User: A phenylalanine stands out among the alanines and leucines of a helical patch on this target, a LacI family DNA-binding transcriptional regulator from Microbacterium. The binder is an antibody Fv, with its heavy chain (HC) and light chain (LC) each numbered sequentially.

Target: MMEGTSHERATLADVALFAGVSRSTASRVLTGSPNVSATACDAVQKAVEALGYVPDIAARSLAMRRDPGRSKTP

Starting design: VH: EVQLQQSGPELVKPGASVKVSCKASGYTSTRALMYWVKQNHGESLEWIAYIHPKYDIPFYNQKFQGKATVTLDKSSSTAFMHLNSLTSEDSAVYYCARKQDDYFFWGQGTLVTVSA VL: QAVVTQESALTTSPGETVTLTCRSSTGAVLEENSVNWVQEKPDHLFSGLIGVTNKRLPGVPARFSGSLTGDKAVLTITGAQTEDEAIYFCALNYNNHLVFGGGTKLTVL

Predicted starting complex, target first:
């Protein structure tokens, strides 16, 4: 079980703000879309690391492993 | 809609330190950045640092690394900039500027005079 | 790092339309640079005018407008007033690193 945390999880909007890019640019970097600058990729990656950003899908999967008895399986 | 109020002017001696404050009031968003900006003698402007109010994480212009330290007191919505080891080259007007909702809102400026 | 260039001084008259420009040494000024325009009046009175290239801040008179034109950012004052005599700075945003122009001193005679 992960230790309880009082910190709100970072959002895509937080990553974008921190990286100094648009939300759509942050999304394109994180999904591996083409036509993003190397500067944007670097800025977004640094933001992800600094904020401990976890995409909603990964966060949902991690939470299901921590509390396996209450999730509705897709 | 956000208003920024800075602390008053400072007259200090070389080698001293100064701490400038910037209180945010009115509508504030957690998705904002608080910047510090220096206005040099020639009217030129340089960003010093910014701090993320939500995560309390500062970022520094390389030029001011080691000179400036920025912090935030969330309970009072007040940002601080500490300048150390002051010289005459640090004499300037210092502004806080808050990036919020795609706008920059400026404080009124704080004059720092370093006089031997 | 980019160098941002503005006219050093411009003179206009009340009622005239005046255009201030802001150029980047790295190429065209883009929407992603989120250009900001700031007015400085005597005694270091700084007021934001335009954010995100073309959005007026609340309380800014409608005679101020911002745009991208060609390779540059532009601040237009339509029907300049004597109170618009000030120094105007543009700032370009490069991933939260701000680069300011040198400022344009506008004289209204």
């Amino acid at each position: 079980m992960m230790e309880g945390t009082s910190h709100e999880r970072a959002t895509l909007a937080d990553v974008a703000l921190f990286a100094g890019v648009s939300r759509s640019t942050a999304s394109r970097v994180l999904t591996g879309s083409p036509n993003v600058s190397a500067t944007a990729c670097d800025a977004v990656q640094k933001a992800v690391e600094a904020l401990g950003y976890v995409p909603d899908i990964a966060a949902r999967s991690l939470a299901m492993r921590r509390d396996p008895g209450r999730s509705k399986t897709p | 809609e956000v208003q920024l109020q800075q602390s008053g002017p400072e007259l200090v001696k070389p080698g001293a330190s100064v701490k400038v404050s910037c209180k945010a009031s009115g509508y504030t968003s957690t998705r904002a950045l608080m910047y510090w900006v220096k206005q040099n003698h020639g009217e030129s402007l340089e960003w010093i640092a910014y701090i993320h109010p939500k995560y309390d994480i500062p970022f520094y212009n390389q030029k001011f690394q080691g000179k400036a330290t920025v912090t935030l007191d969330k309970s009072s919505s007040t940002a601080f900039m500490h300048l150390n080891s002051l010289t005459s080259e640090d004499s300037a007007v210092y502004y806080c500027a808050r990036k919020q909702d795609d706008y920059f809102f400026w404080g009124q400026g704080t004059l720092v005079t370093v006089s031997a | 790092q980019a160098v941002v260039t503005q006219e050093s001084a411009l003179t206009t008259s009340p009622g005239e339309t005046v255009t201030l420009t802001c150029r980047s040494s790295t190429g065209a000024v883009l929407e992603e640079n989120s250009v900001n325009w700031v007015q400085e009046k005597p005694d270091h009175l700084f007021s934001g005018l335009i954010g995100v290239t073309n959005k007026r801040l609340p309380g800014v008179p409608a005679r101020f407008s911002g745009s991208l034109t060609g390779d540059k950012a532009v601040l237009t004052i339509t029907g300049a007033q004597t109170e618009d005599e000030a120094i105007y700075f543009c700032a370009l945003n490069y991933n939260n690193h701000l680069v300011f122009g040198g400022g344009t001193k506008l004289t209204v005679l």

How should I read the results?

Model: All structures and effects on binding here come from computer prediction, not laboratory measurement. Each design is built on, and compared with, the best design so far.

User: LC Asn96 hydrogen-bonds to the backbone of target Leu17 and Phe18. Does the Asn96Leu variant hold on as well?

Model: No, it is predicted to hold on less well, and no reliable binding arrangement emerges. Leucine lacks the amide that probably anchors this loop, so Asn96 stays.

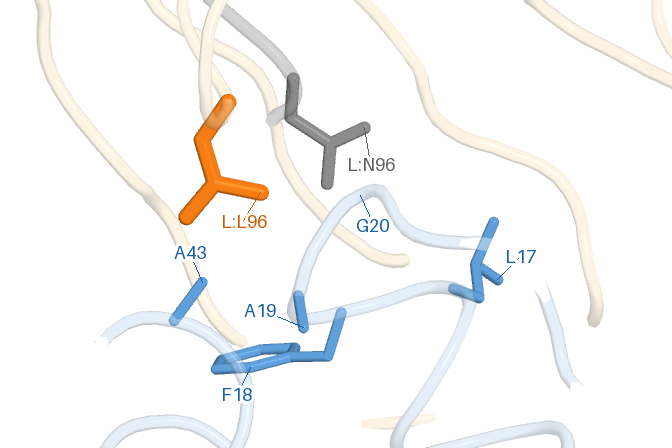
LC Asn96Leu laid onto the earlier design's pose near target Leu17 and Phe18, with the old side chain gray, the new one orange and target residues blue. The close-ups each come from a single predicted structure, whose polar contacts are dashed; the description keeps to bonds found in a majority of the models.

User: HC Tyr55 rests against target Ala10, Asp14 and Leu51, and hydrogen-bonds to Asp14. Does Tyr55Phe make a better or a worse binder?

Model: A far better one, as modelled, and it becomes the best design so far. The ring loses the hydrogen bond but keeps its neighbours and adds target Arg9. HC Tyr50 now engages target Phe18, and HC Ile57 reaches target Leu51. Shedding the hydroxyl may let the ring settle into this partly nonpolar spot.

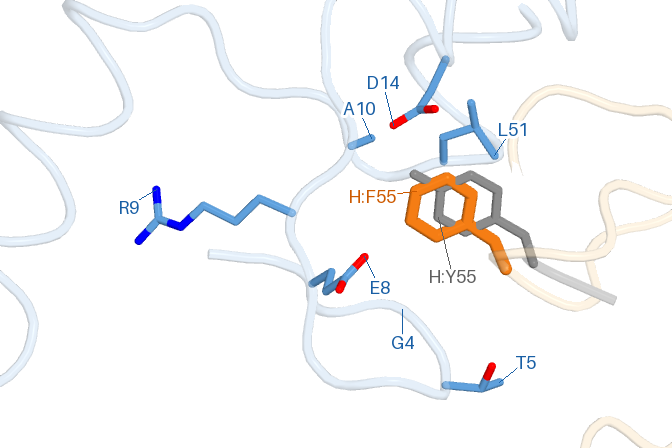
HC Tyr55Phe with target Arg9, Ala10, Asp14 and Leu51.

User: HC Tyr50 now lies against target Phe18 and hydrogen-bonds to its backbone. Does Tyr50Glu do anything to binding?

Model: Yes, it greatly weakens predicted binding, leaving no dependable pose. A charged carboxylate is probably a poor partner for that hydrophobic ring.

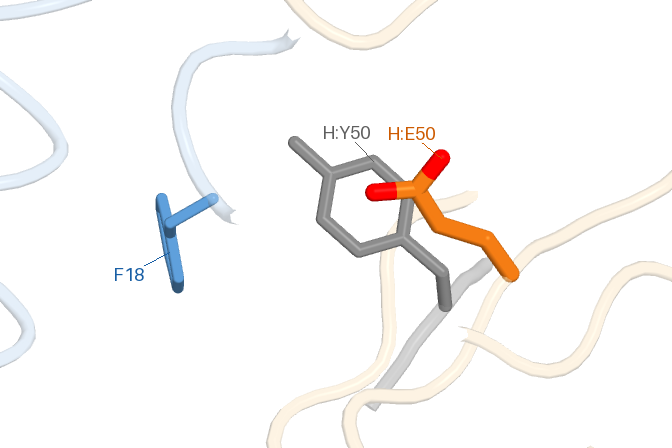
HC Tyr50Glu beside target Phe18.

User: Is HC Tyr50Trp, at that same Phe18 contact, a help, a hindrance or neither?

Model: A predicted hindrance. Tryptophan still touches target Phe18 but makes no backbone hydrogen bond, and its larger ring may fit awkwardly.

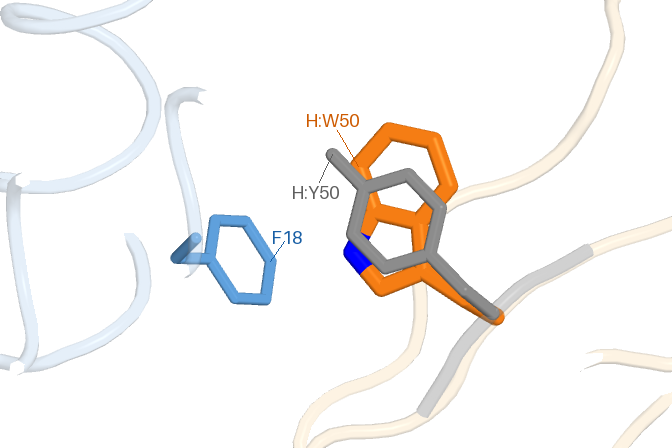
HC Tyr50Trp beside target Phe18.

User: HC Lys54 forms a salt bridge with target Asp14. How does the binder compare after Lys54Glu?

Model: It is expected to bind worse. Glutamate finds no lasting contact, plausibly because target Asp14 and nearby Glu8 repel it.

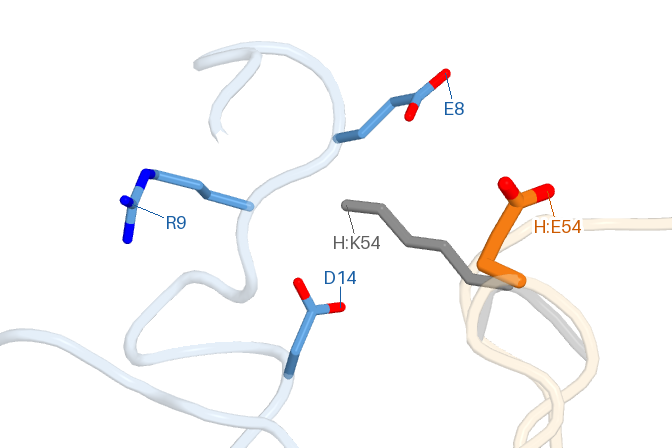
HC Lys54Glu near target Glu8, Arg9 and Asp14.

User: HC Phe55 touches target Arg9, Ala10, Asp14 and Leu51. Does Phe55Trp keep as good a grip?

Model: No, the predicted grip is much weaker. The binder shifts, and tryptophan trades target Arg9 and Ala10 for Leu17 and Phe18. HC Tyr50 stops packing against Phe18, and HC Ile57 loses Leu51. The double ring seems too large for this spot.

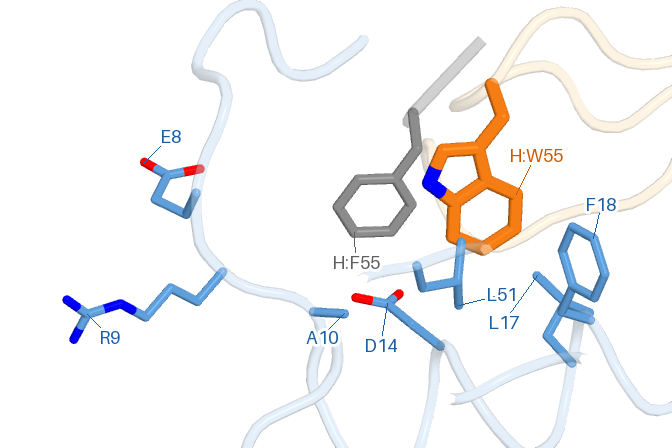
HC Phe55Trp among target Ala10, Asp14, Leu17, Phe18 and Leu51.

User: HC Ile57 contacts target Phe18, Ala50 and Leu51, while LC Asn95 hydrogen-bonds to the backbone of target Gly20. Is the binder better or worse with both HC Ile57Val and LC Asn95Thr?

Model: Better, by prediction, so both replacements carry forward. Valine keeps all three neighbours, while threonine gives up the hydrogen bond and sits against target Ala43. Compact side chains may suit these nonpolar surfaces, but the gain cannot be assigned to either replacement alone.

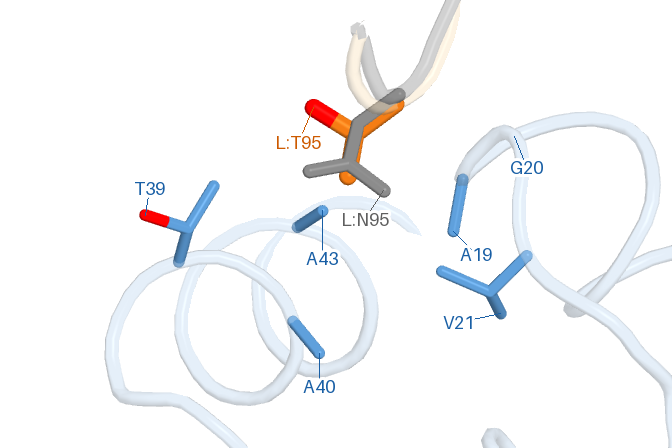
LC Asn95Thr near target Gly20 and Ala43.

User: With HC Val57 against target Phe18, Ala50 and Leu51, does Val57Leu affect binding?

Model: Yes, it weakens it in the model. Leucine touches the same residues, while HC His52 gains target Leu17 and HC Phe55 loses target Arg9. The longer side chain may nudge the loop, though these contacts do not clearly explain the loss.

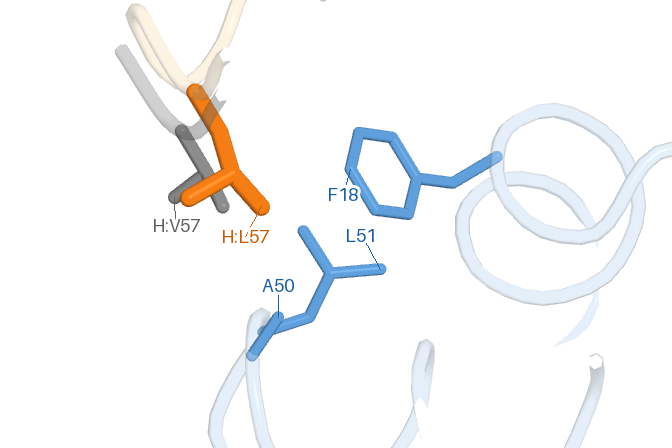
HC Val57Leu with target Phe18, Ala50 and Leu51.

User: HC Leu33 leans on target Leu17. What is the verdict on Leu33Phe?

Model: A large predicted hindrance, with no trustworthy pose. There may be too little room for a ring here.

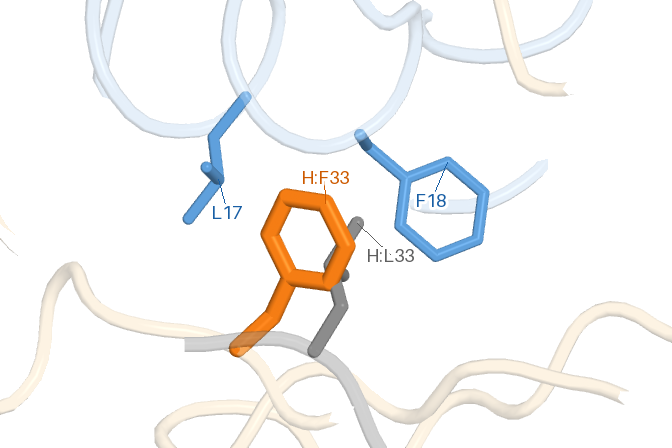
HC Leu33Phe near target Leu17 and Phe18.

User: HC Tyr50 meets target Phe18, and HC Phe55 meets target Arg9, Ala10, Asp14 and Leu51. How does a design with Tyr50Arg and Phe55Lys compare?

Model: Its computed binding is far worse, and its placement is uncertain. Trading two rings for positive charges probably disrupts hydrophobic packing, although this design cannot separate their effects.

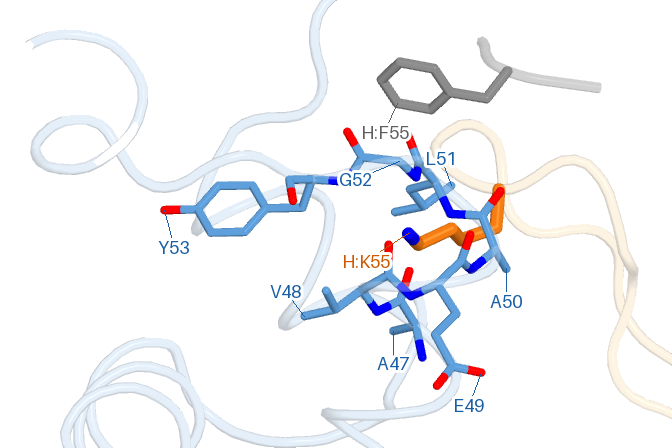
HC Phe55Lys laid onto the earlier design's pose near target Ala50, Leu51 and Tyr53.

User: HC Tyr50 offers target Phe18 both a ring and a hydrogen bond. Does Tyr50Phe hold on as well?

Model: Yes, about as well in the prediction. Phenylalanine keeps the packing without the bond, suggesting that the ring matters more than the hydroxyl. With no clear gain, Tyr50 stays.

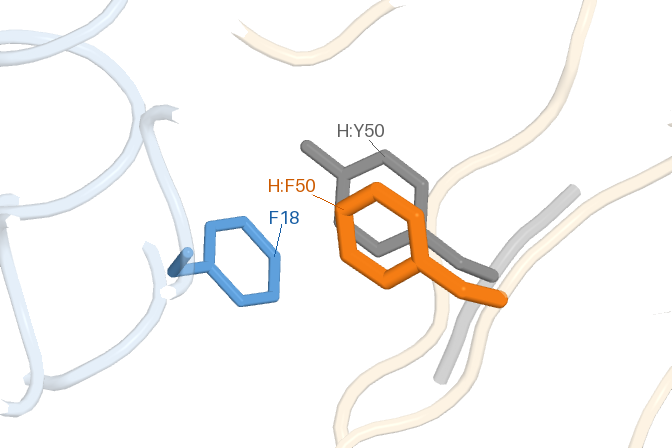
HC Tyr50Phe beside target Phe18.

User: Does HC Tyr50Arg alone, facing target Phe18, give a better or a worse binder?

Model: A much worse one, as computed, with no convincing pose. This replacement is damaging even without Phe55Lys. Like glutamate, arginine probably brings charge where a neutral ring fits.

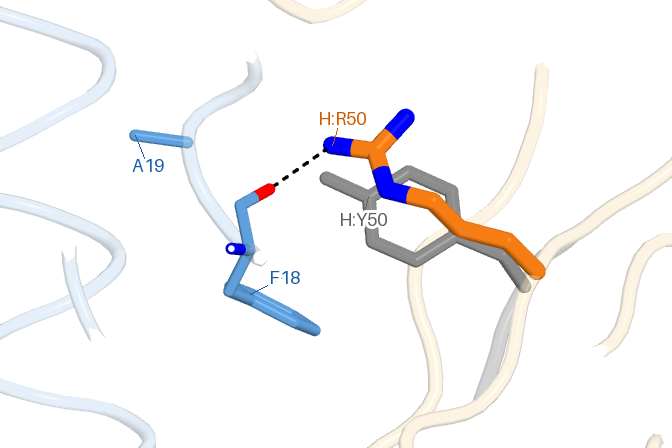
HC Tyr50Arg near target Phe18 and Ala19.

User: HC His52 touches target Phe18. Does His52Tyr change binding?

Model: Yes, it strengthens predicted binding and gives the best design so far. Tyrosine lies across target Asp14, Leu17 and Phe18 and hydrogen-bonds to Asp14. HC Lys54 also packs against Asp14, though HC Leu33 loses Leu17. Tyrosine's reach seems to let it serve both the nonpolar and acidic parts of this helix.

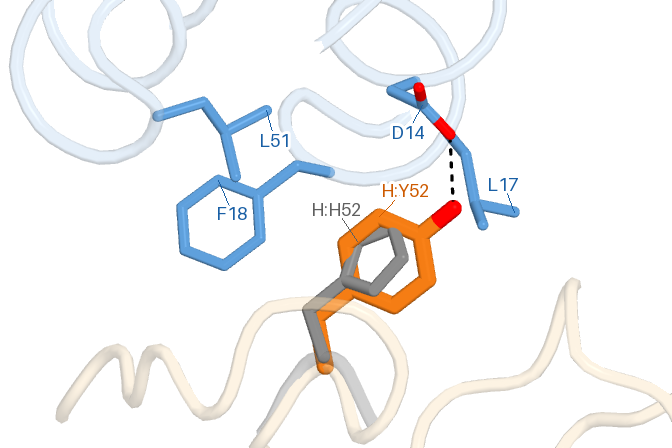
HC His52Tyr with target Asp14, Leu17 and Phe18.

User: In this design, HC Tyr50 keeps its packing and hydrogen bond with target Phe18. Does Tyr50Val help or hinder?

Model: It is predicted to hinder. Valine appears too short to keep touching the target, and HC Val57 and HC Phe59 lose target Leu51 and Lys46, respectively. New contacts elsewhere, including LC Thr95 with target Thr39, apparently do not compensate.

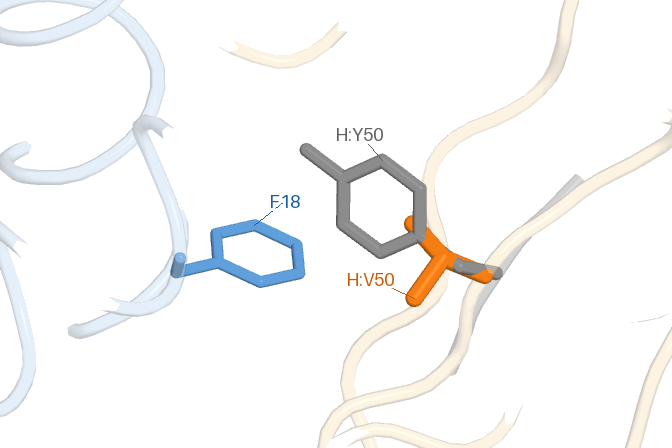
HC Tyr50Val beside target Phe18.

User: With HC Tyr52 now sharing target Phe18 with HC Tyr50, how does Tyr50Glu compare?

Model: Modelled binding is far worse. Glutamate only grazes Phe18, LC Asn96 loses both backbone hydrogen bonds, and HC Phe59 loses target Lys46. The neighbouring tyrosine does not seem to make charge acceptable here.

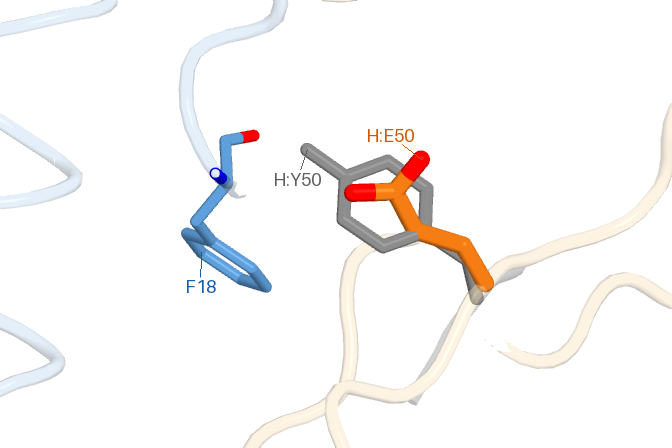
HC Tyr50Glu beside target Phe18.

User: HC Tyr50 still meets target Phe18, and HC Phe55 meets target Arg9, Ala10, Asp14 and Leu51. Does the binder hold on as well with Tyr50Leu and Phe55Leu?

Model: No, it is expected to hold on far less well. HC Leu50 still touches Phe18, and HC Leu55 swaps Arg9 for target Glu8, but LC Asn96 loses its bond to target Leu17 and its contact with Gly20. Hydrophobicity alone seems insufficient, though either replacement could be responsible.

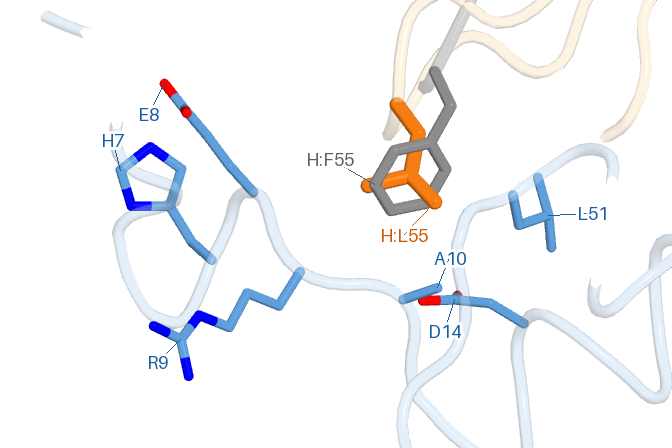
HC Phe55Leu with target Glu8, Ala10, Asp14 and Leu51.

User: Which design is best overall?

Model: The one combining HC His52Tyr, Tyr55Phe and Ile57Val with LC Asn95Thr. It is predicted to bind far better than the starting design, with a confidently modelled interface.

Final design: VH: EVQLQQSGPELVKPGASVKVSCKASGYTSTRALMYWVKQNHGESLEWIAYIYPKFDVPFYNQKFQGKATVTLDKSSSTAFMHLNSLTSEDSAVYYCARKQDDYFFWGQGTLVTVSA VL: QAVVTQESALTTSPGETVTLTCRSSTGAVLEENSVNWVQEKPDHLFSGLIGVTNKRLPGVPARFSGSLTGDKAVLTITGAQTEDEAIYFCALNYTNHLVFGGGTKLTVL

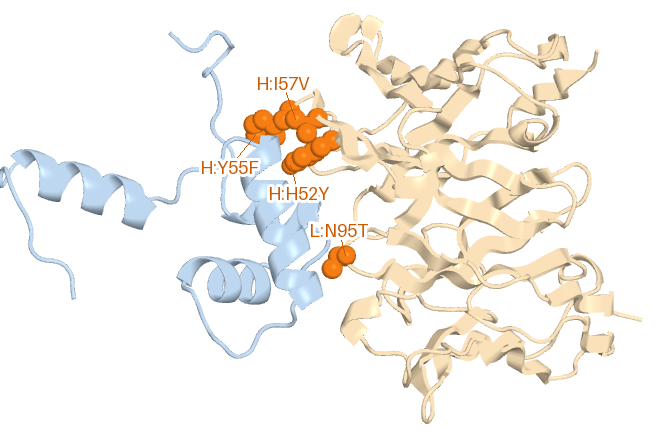
The whole final complex, with the target pale blue, the binder pale orange and side chains that differ from the start as orange spheres.

User: What does this target want from a binder?

Model: The predictions favor surrounding target Phe18 with neutral rings: tyrosine or phenylalanine at HC 50, tyrosine at HC 52 and the existing HC Phe59. Phenylalanine at HC 55 and compact HC Val57 cover target Leu51. Polar groups belong where they have partners, with HC Tyr52 bonding to target Asp14, HC Lys54 pairing with target Glu8 and Asp14, and LC Asn96 holding the backbone of target Leu17 and Phe18. LC Thr95 suits target Ala43, though its benefit is seen only together with HC Val57.

The predictions argue against charge or a small side chain at HC 50, an acid at HC 54 and leucine at LC 96. They also disfavor extra bulk: tryptophan at HC 50 or 55, phenylalanine at HC 33 and leucine at HC 57.